# Reading a nanobody interface, swap by swap

The target is a helix-turn-helix (HTH) cro/C1-type domain-containing protein from Flavobacterium, possibly just one domain of it, and the binder is a 120-residue nanobody.

Target sequence: MEKSKEELDKEILLVAEKIKALRVKAGYTSYETFAFTNDINRVQYYRIEKGQNITLKTLIKVLKIHNLTLEEFFKDLQSY

Starting nanobody: QVQLVESGGGLVQAGGSLRLSCAASGSDIIIILAGWYRQAPGKQREVVATSIGGRGTTYADSVKGRFTISRDNDKNTVDLQMNNLKPEDTADYYCRALLLSEDGRFASYWGQGTQVTVSS

The two are predicted to dock like this:
Amino acid sequence: MEKSKEELDKEILLVAEKIKALRVKAGYTSYETFAFTNDINRVQYYRIEKGQNITLKTLIKVLKIHNLTLEEFFKDLQSY
Amino acid sequence: QVQLVESGGGLVQAGGSLRLSCAASGSDIIIILAGWYRQAPGKQREVVATSIGGRGTTYADSVKGRFTISRDNDKNTVDLQMNNLKPEDTADYYCRALLLSEDGRFASYWGQGTQVTVSS
Repeated sequence: MEKSKEELDKEILLVAEKIKALRVKAGYTSYETFAFTNDINRVQYYRIEKGQNITLKTLIKVLKIHNLTLEEFFKDLQSY
Repeated sequence: QVQLVESGGGLVQAGGSLRLSCAASGSDIIIILAGWYRQAPGKQREVVATSIGGRGTTYADSVKGRFTISRDNDKNTVDLQMNNLKPEDTADYYCRALLLSEDGRFASYWGQGTQVTVSS
């Protein structure tokens, strides 16, 4: 983990951890398998889980796989 | 139904240590974000420490170097180790956590609180 070289916005990190949790809950221990199975570019998906900034289109695609809307995914962020 | 239960509060002399623990009840839950908050009498509740996925740790300036937040995903617990306690640390301490529950939904919960009193 290269914390000192990558300063991540708390909100972006929270998005990343929520996405990773959804994958793990769905039974995927590997991000590569999740990305392949769901037809997501592996590198783009890795960047999502590492807390890098992504497009809204990509986020919506990932959330749709988990049957979540943007509203459902973000309902708790403003309370932190 | 998920509950957060704090423990470890009590009375301690200045300079002493306490370890607070927050246990999340329920099966097949994943803790996404957890934090400890405190509220002293007559004051607004303030954030003390937060942990996002075990890597995004933040601390209030007043507790840096003295308090350490840690997580145990196997036990679904979030702990706050408080060292070198000062009278100004006296407050009700609350655990808060964002969870992904077994039904695949996100939900945020507060604990009931645990009292910490630091005597001079």

Numbering is sequential along each chain and follows no antibody scheme. All structures and binding effects here are computed, and only experiments could confirm them.

The nanobody sits with all three binding loops against a largely helical surface. CDR1 and CDR2 cover the target's stretch from Lys10 to Lys25, with binder Arg55 forming a salt bridge to target Glu17. CDR3 spans that stretch and the target's tail, from Phe73 to Tyr80. Each design is made from, and compared with, the parent sequence, meaning the best so far.

## Design 1: Asp28Leu + Leu33Trp + Phe106Asn + Ser108Asp

Asp28 makes a backbone hydrogen bond to target Lys25, and Ser108 hydrogen-bonds to target Tyr80. Leu33 rests on the target's Leu14 and Tyr80, and Phe106 on its Lys18, Leu22 and Phe73.

Predicted affinity is essentially unchanged, so the parent stays. Asn106 hydrogen-bonds to target Lys18 and Trp33 meets target Ser79, but Leu28 and Asp108 touch little, and binder Arg96 loses the target's tail. Gains and losses may cancel.

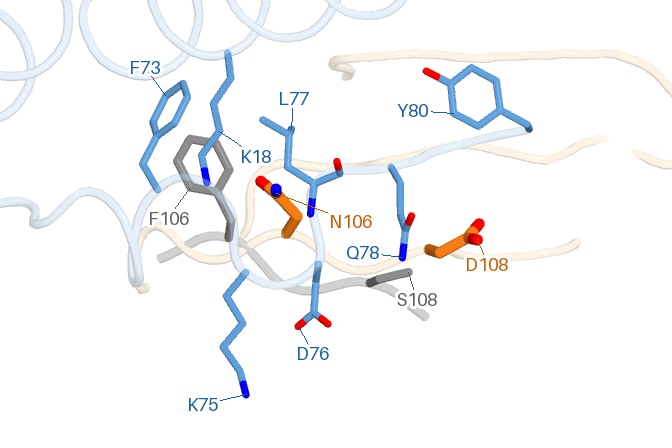
Phe106Asn and Ser108Asp near target Lys18, Phe73 and Asp76, with old side chains gray, new ones orange and target residues blue. Each close-up shows one of several predicted models, with close polar atoms joined by dashes; only those that persist from model to model count as bonds in the text.

## Design 2: Ile52Tyr

Ile52, in CDR2, nestles among the target's Lys10, Leu13, Leu14 and Glu17.

The swap is predicted to impair binding severely, and no reliable pose emerges. A tyrosine ring is probably too bulky for a site that suits a compact hydrophobic side chain.

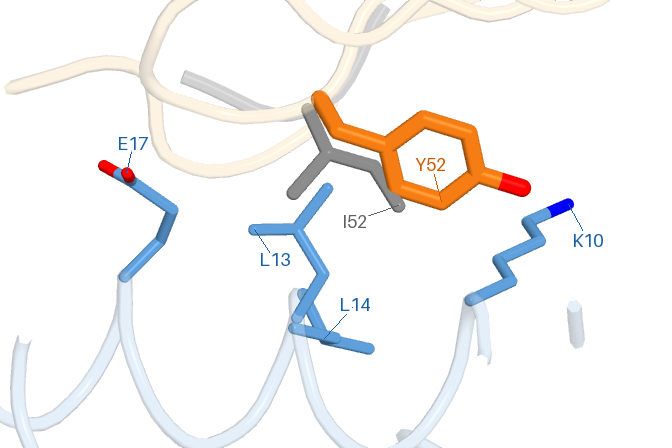
Ile52Tyr laid onto the parent's pose, among target Lys10, Leu13, Leu14 and Glu17.

## Design 3: Ile32Asp + Ser108Tyr

Ile32 lies against the target's Glu17 and Lys18, while Ser108 hydrogen-bonds to its Tyr80.

The calculation strongly disfavors the pair and cannot place the nanobody with confidence. Aspartate may be repelled by target Glu17, or tyrosine may crowd the tail; the effects cannot be separated.

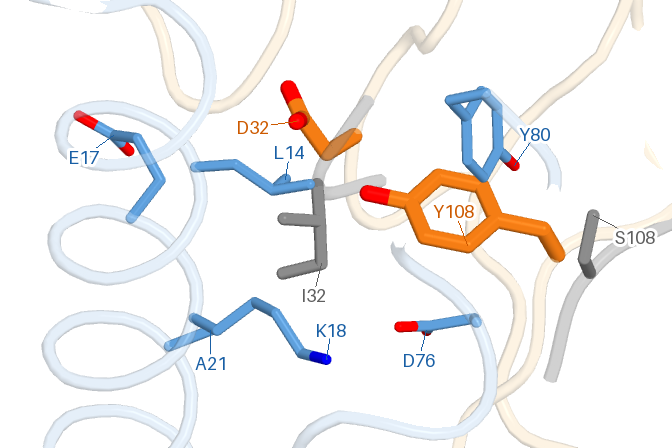
Ile32Asp and Ser108Tyr overlaid on the parent's pose, near target Glu17, Lys18 and Tyr80.

## Design 4: Gly53Tyr + Leu100Trp

Gly53 only grazes target Glu17. Leu100, in CDR3, fits against the target's Ala21, Leu22 and Lys25.

Predicted affinity is far lower, with no dependable model of the complex. Both swaps add large rings, so crowding at either site is plausible.

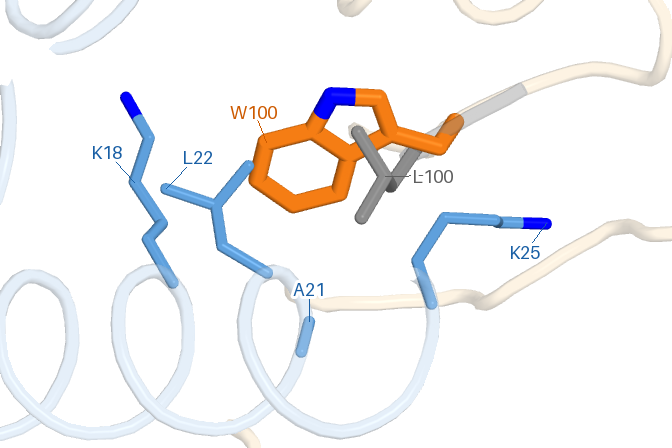
Leu100Trp laid onto the parent's pose, beside target Ala21, Leu22 and Lys25.

## Design 5: Gly53Lys + Leu98Asp + Leu100Glu + Phe106Tyr

Gly53 skims target Glu17. Leu98 touches the target's Lys18, Asp76 and Tyr80, while Leu100 and Phe106 flank its Leu22.

The predicted effect is strongly negative, and the pose is uncertain. Putting a charge on the nonpolar patch under binder position 100 could be costly, though any of the four swaps may contribute.

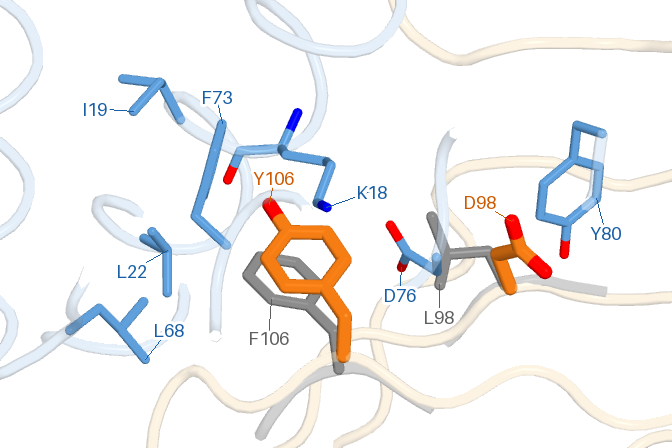
Phe106Tyr and Leu98Asp on the parent's pose, near target Lys18, Phe73 and Asp76.

## Design 6: Gly56Arg + Arg96Leu + Gly104Arg + Phe106Ile

Gly56 and Gly104 brush the target's Leu13 and Leu22, respectively. Arg96 hydrogen-bonds to the backbone of target Ser79 and leans on target Tyr80, while Phe106 meets the target's Lys18, Leu22 and Phe73.

This set is expected to reduce affinity sharply and yields no trustworthy pose. Leucine cannot make arginine's side-chain hydrogen bond, and the new arginines may sit poorly on a lysine-rich face.

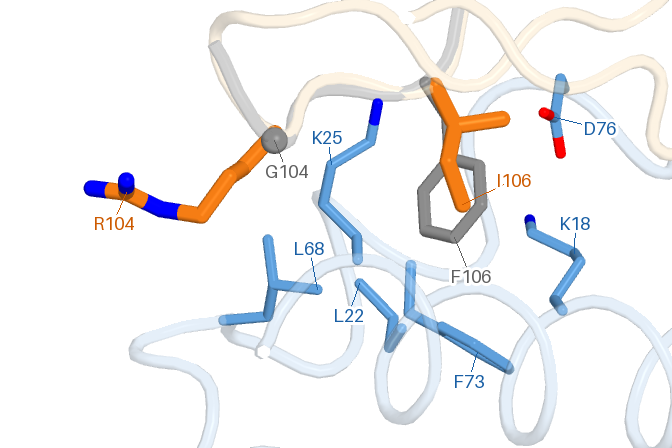
Phe106Ile and Gly104Arg overlaid on the parent's pose, near target Leu22, Lys25 and Phe73.

## Design 7: Leu33Val + Phe106Glu

Leu33 contacts the target's Leu14 and Tyr80, and Phe106 covers its Lys18, Leu22 and Phe73.

Predicted affinity drops steeply, and the calculation settles on no convincing arrangement. Neutral asparagine at 106 was tolerated in Design 1, so burying a charge may be the problem, although the shorter Val33 could also matter.

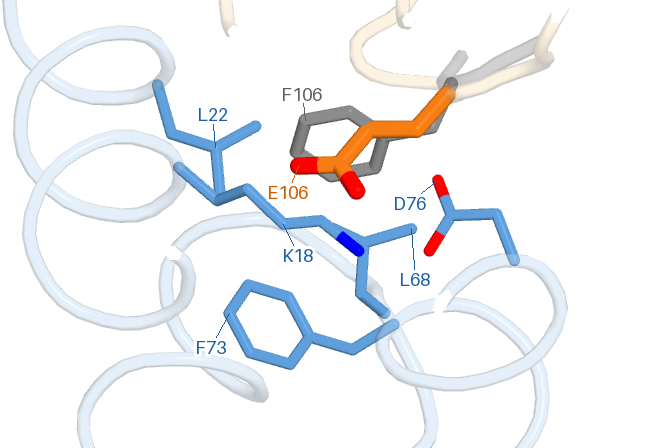
Phe106Glu laid onto the parent's pose, facing target Lys18, Leu22 and Phe73.

## Design 8: Leu98Glu

Leu98 lies among the target's Lys18, Asp76 and Tyr80, and its backbone hydrogen-bonds to that tyrosine.

Predicted affinity is much higher, and this design becomes the parent sequence. Glu98 lies along target Lys18 and forms a salt bridge with it. That charge pairing apparently outweighs the lost tail contacts and a lost hydrogen bond from binder Arg55 to target Glu49. Aspartate here, in Design 5, had less reach and three accompanying swaps.

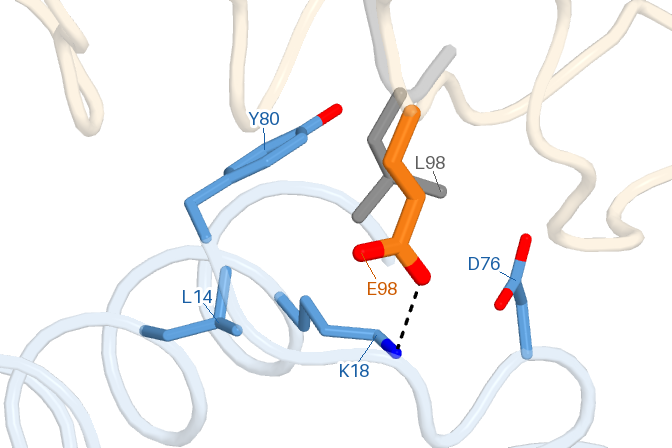
Leu98Glu among target Leu14, Lys18, Asp76 and Tyr80.

## Design 9: Ile32Val + Thr57Ile

Ile32 rests on the target's Glu17 and Lys18, and the backbone of Thr57 hydrogen-bonds to its Lys10.

The calculation favors the pair, and both swaps are carried forward. Val32 keeps the same partners, Ile57 only skims target Lys10, and binder Arg55 regains its hydrogen bond to the backbone of target Glu49. The loops may settle better, but neither swap can be credited alone.

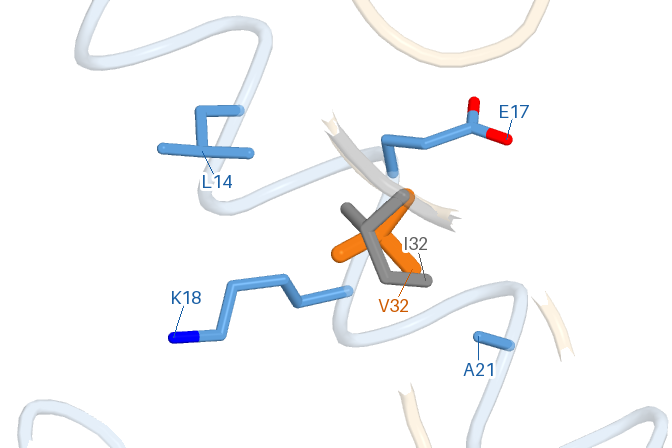
Ile32Val beside target Glu17 and Lys18.

## Design 10: Leu100Gly

Leu100 covers the target's Ala21, Leu22 and Lys25.

The swap is expected to reduce affinity greatly. Gly100 makes no lasting contact, though binder Phe106 now reaches target Ala21. Leucine's hydrophobic packing seems important, and glycine may also loosen the loop.

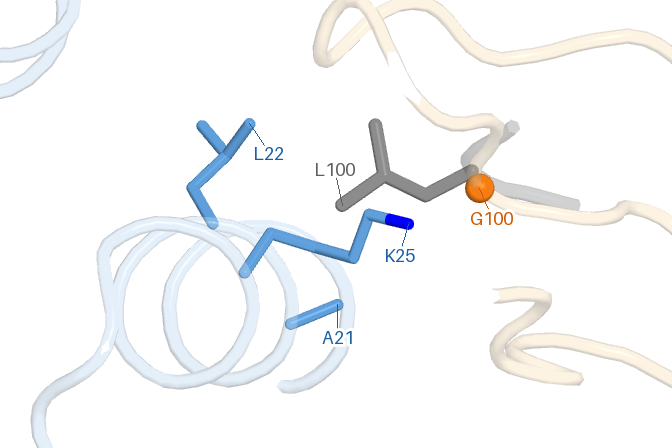
Leu100Gly opposite target Ala21, Leu22 and Lys25.

## Design 11: Ile52Val + Gly53Ile

Ile52 sits among the target's Lys10, Leu13, Leu14 and Glu17, with Gly53 just reaching that glutamate.

Together the swaps are predicted to impair binding heavily, leaving the pose unresolved. Valine may underfill the site, or position 53 may have no room for a side chain.

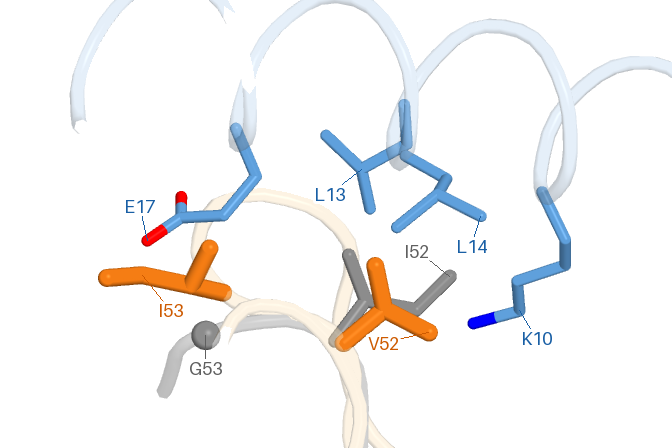
Ile52Val and Gly53Ile on the parent's pose, near target Leu13, Leu14 and Glu17.

## Design 12: Arg96Lys + Leu100Phe

Arg96 leans on target Tyr80, and Leu100 on the target's Ala21, Leu22 and Lys25.

The predicted effect is large and negative. Both new residues keep those partners, but binder Val32 loses target Glu17, and binder Arg105 approaches the like-charged target Lys75. A subtle shift is possible, though the contacts hardly explain so large a drop.

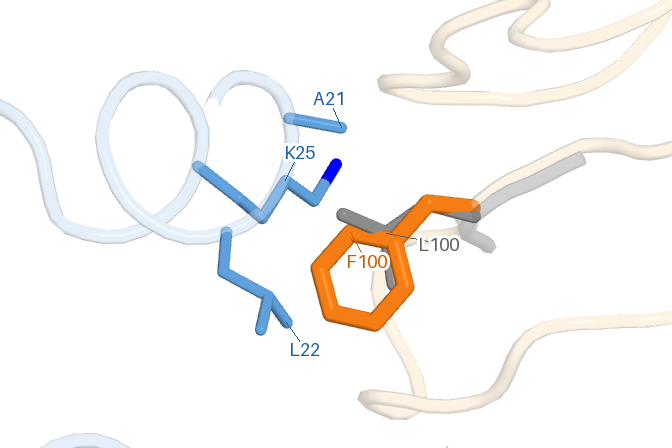
Leu100Phe against target Ala21, Leu22 and Lys25.

## Design 13: Asp28Gly

In the current parent, Asp28 holds target Lys25 through a backbone hydrogen bond and a salt bridge.

The predicted effect is neutral, and Asp28 is retained. Gly28 keeps the backbone bond, which suggests that the salt bridge adds little, perhaps because water competes for it.

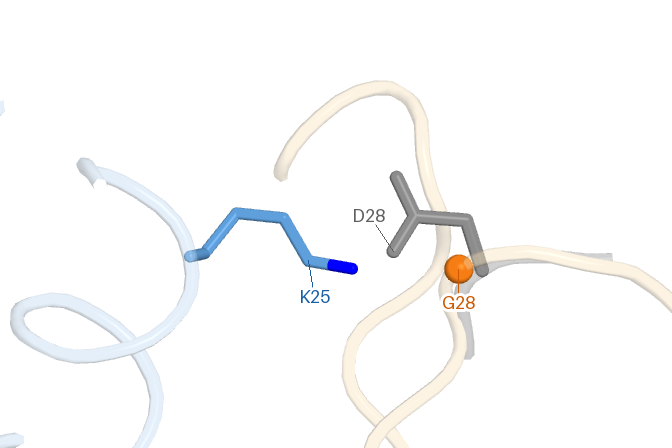
Asp28Gly next to target Lys25.

## Design 14: Leu33Phe + Gly54Asp + Ser101Thr + Glu102Arg

Leu33 rests on target Leu14, Gly54 has no regular partner, and Ser101 and Glu102 graze target Lys25.

This combination is predicted to improve binding, and all four swaps enter the parent sequence. Thr101 makes a backbone hydrogen bond to target Lys25, and binder Glu98 gains a hydrogen bond to target Tyr80. Phe33, Asp54 and Arg102 touch the target only lightly. The added bonds may explain the gain, but no swap is isolated.

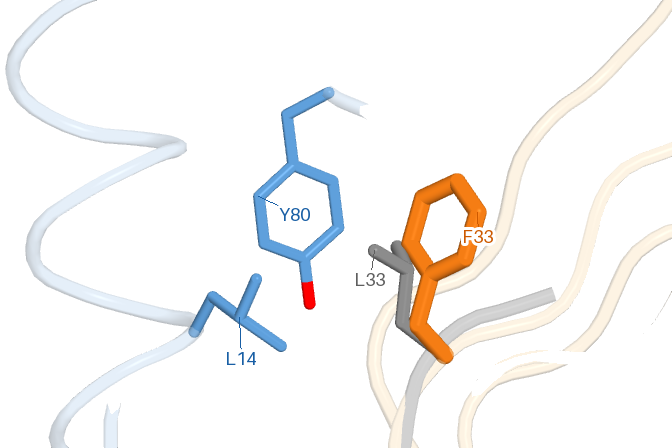
Leu33Phe near target Leu14 and Tyr80.

## Design 15: Ile30Met + Gly56Asp + Leu100Val + Arg102Gln

Ile30 covers the target's Ala21, Val24 and Lys25, and Leu100 its Ala21, Leu22 and Lys25. Gly56 brushes target Leu13, and Arg102 target Lys25.

The calculation disfavors this design by a wide margin. Met30 keeps its partners, Asp56 meets target Lys10, and Gln102 loses touch. Val100 reaches only target Lys25, and binder Glu98 loses its bond to target Tyr80. Uncovering the nonpolar patch is a plausible cause, as in Design 10.

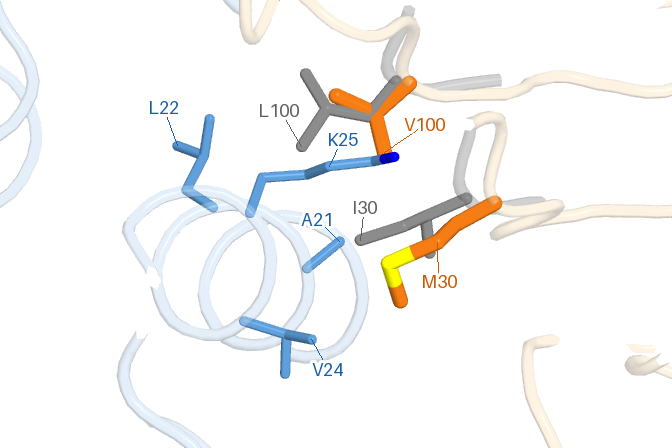
Ile30Met and Leu100Val beside target Ala21, Leu22, Val24 and Lys25.

## Design 16: Arg96Pro + Thr101Ser

Arg96 engages the target's Ser79 and Tyr80, while the backbone of Thr101 bonds to its Lys25.

Predicted affinity is far lower, and no credible pose is found. Earlier parents carried serine at 101, so suspicion falls on proline, which removes arginine's reach and may distort the base of CDR3.

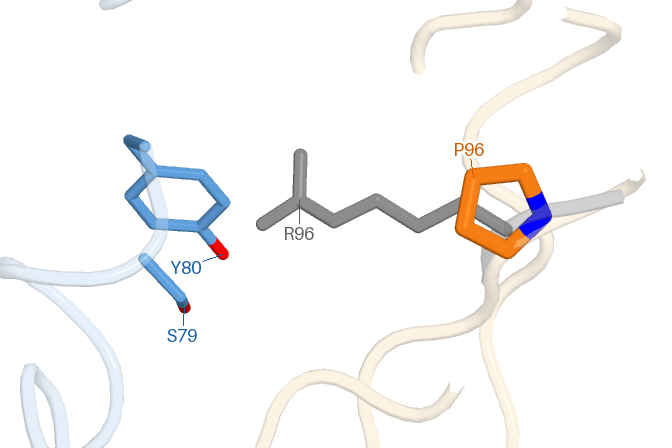
Arg96Pro laid onto the parent's pose, by target Ser79 and Tyr80.

## Design 17: Ile52Asp

Ile52 contacts the target's Leu13 and Leu14, along with its Lys10 and Glu17.

The swap is expected to reduce affinity drastically, and the placement becomes unreliable. Aspartate would put a charge against two leucines and near a glutamate. With Design 2, this suggests that both size and nonpolar character matter here.

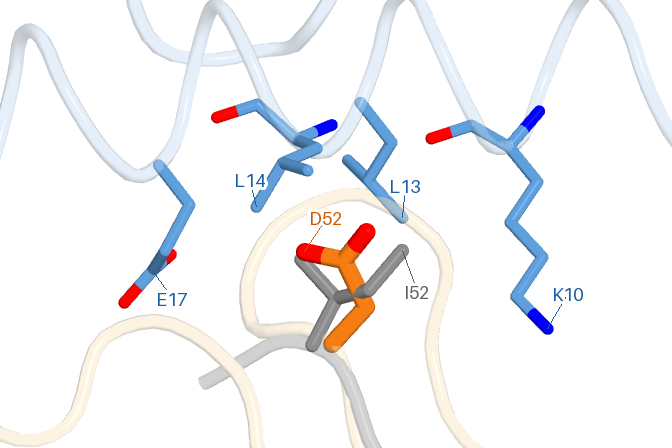
Ile52Asp overlaid on the parent's pose, among target Lys10, Leu13, Leu14 and Glu17.

## Design 18: Asp28Arg + Ile30Leu + Arg96His + Leu100Phe

Asp28 pairs with target Lys25, Ile30 and Leu100 flank the target's Ala21 and Lys25, and Arg96 holds its Ser79 and Tyr80.

The predicted effect is strongly negative, without a well-defined complex. Arg28 may repel target Lys25, and changing positions 96 and 100 together also fared poorly in Design 12.

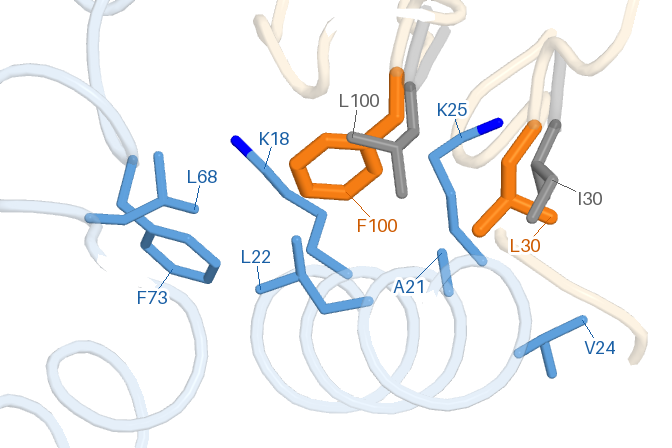
Leu100Phe and Ile30Leu on the parent's pose, near target Ala21, Leu22, Val24 and Lys25.

## Design 19: Thr58Asn + Leu100Trp

Thr58 skims target Lys10, while Leu100 sits on the target's Ala21, Leu22 and Lys25.

The pair is predicted to impair binding greatly. Asn58 has no stable contact. Trp100 spreads across the target's Lys18, Leu22, Lys25, Leu68 and Phe73 and hydrogen-bonds to the Lys18 backbone. However, binder Glu98 loses its salt bridge and binder Arg96 leaves target Tyr80, so the larger ring may disrupt more valuable interactions than it creates.

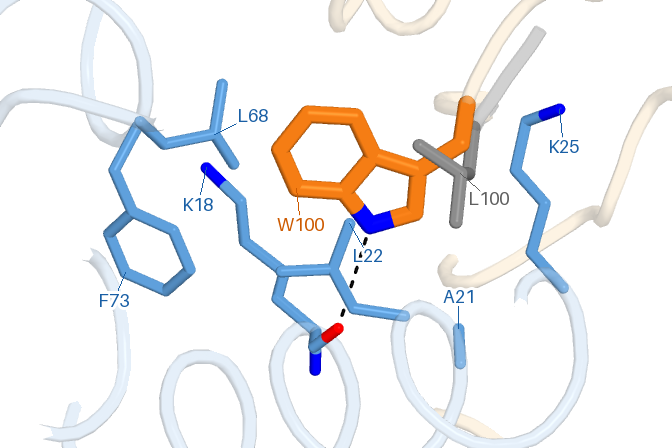
Leu100Trp among target Lys18, Leu22, Lys25, Leu68 and Phe73.

## The resulting nanobody

The best overall is Design 14, carrying Ile32Val + Leu33Phe + Gly54Asp + Thr57Ile + Leu98Glu + Ser101Thr + Glu102Arg. Its predicted affinity is much higher than the starting design's, and its interface is modelled with confidence.

Final sequence: QVQLVESGGGLVQAGGSLRLSCAASGSDIIIVFAGWYRQAPGKQREVVATSIGDRGITYADSVKGRFTISRDNDKNTVDLQMNNLKPEDTADYYCRAELLTRDGRFASYWGQGTQVTVSS

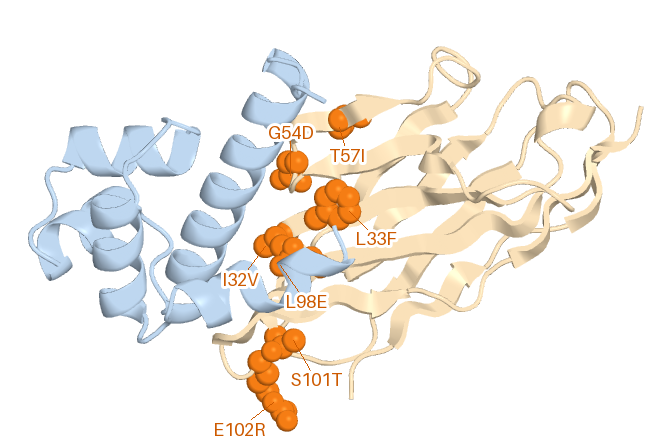
The final complex, with the target pale blue, the binder pale orange and side chains that differ from the start as orange spheres.

## What this target wants from a binder

The predictions favor medium-sized hydrophobic side chains on the target's helical face: binder Ile52 over target Leu13 and Leu14, and binder Leu100 over target Ala21 and Leu22. Every design replacing either is predicted to bind far less well. Binder Ile30, Val32 and Phe106 extend this nonpolar cover, though their individual roles are less certain.

Beside this cover, the calculation favors matched polar partners, most clearly binder Glu98 with target Lys18. In the final model, binder Arg55 and Arg105 pair with target Glu17 and Glu72, respectively, while binder Arg96 and Ser108 hold the tail. Binder Asp28 and Thr101 reach target Lys25 through their backbones, and the side chain at 28 appears dispensable.

The predictions argue against a charge or a ring at binder position 52, and against shrinking or enlarging Leu100. Replacing binder Gly53 or Arg96 also looks risky, although those swaps always come with others. Extra contacts appear not to pay when they cost the salt bridge to target Lys18.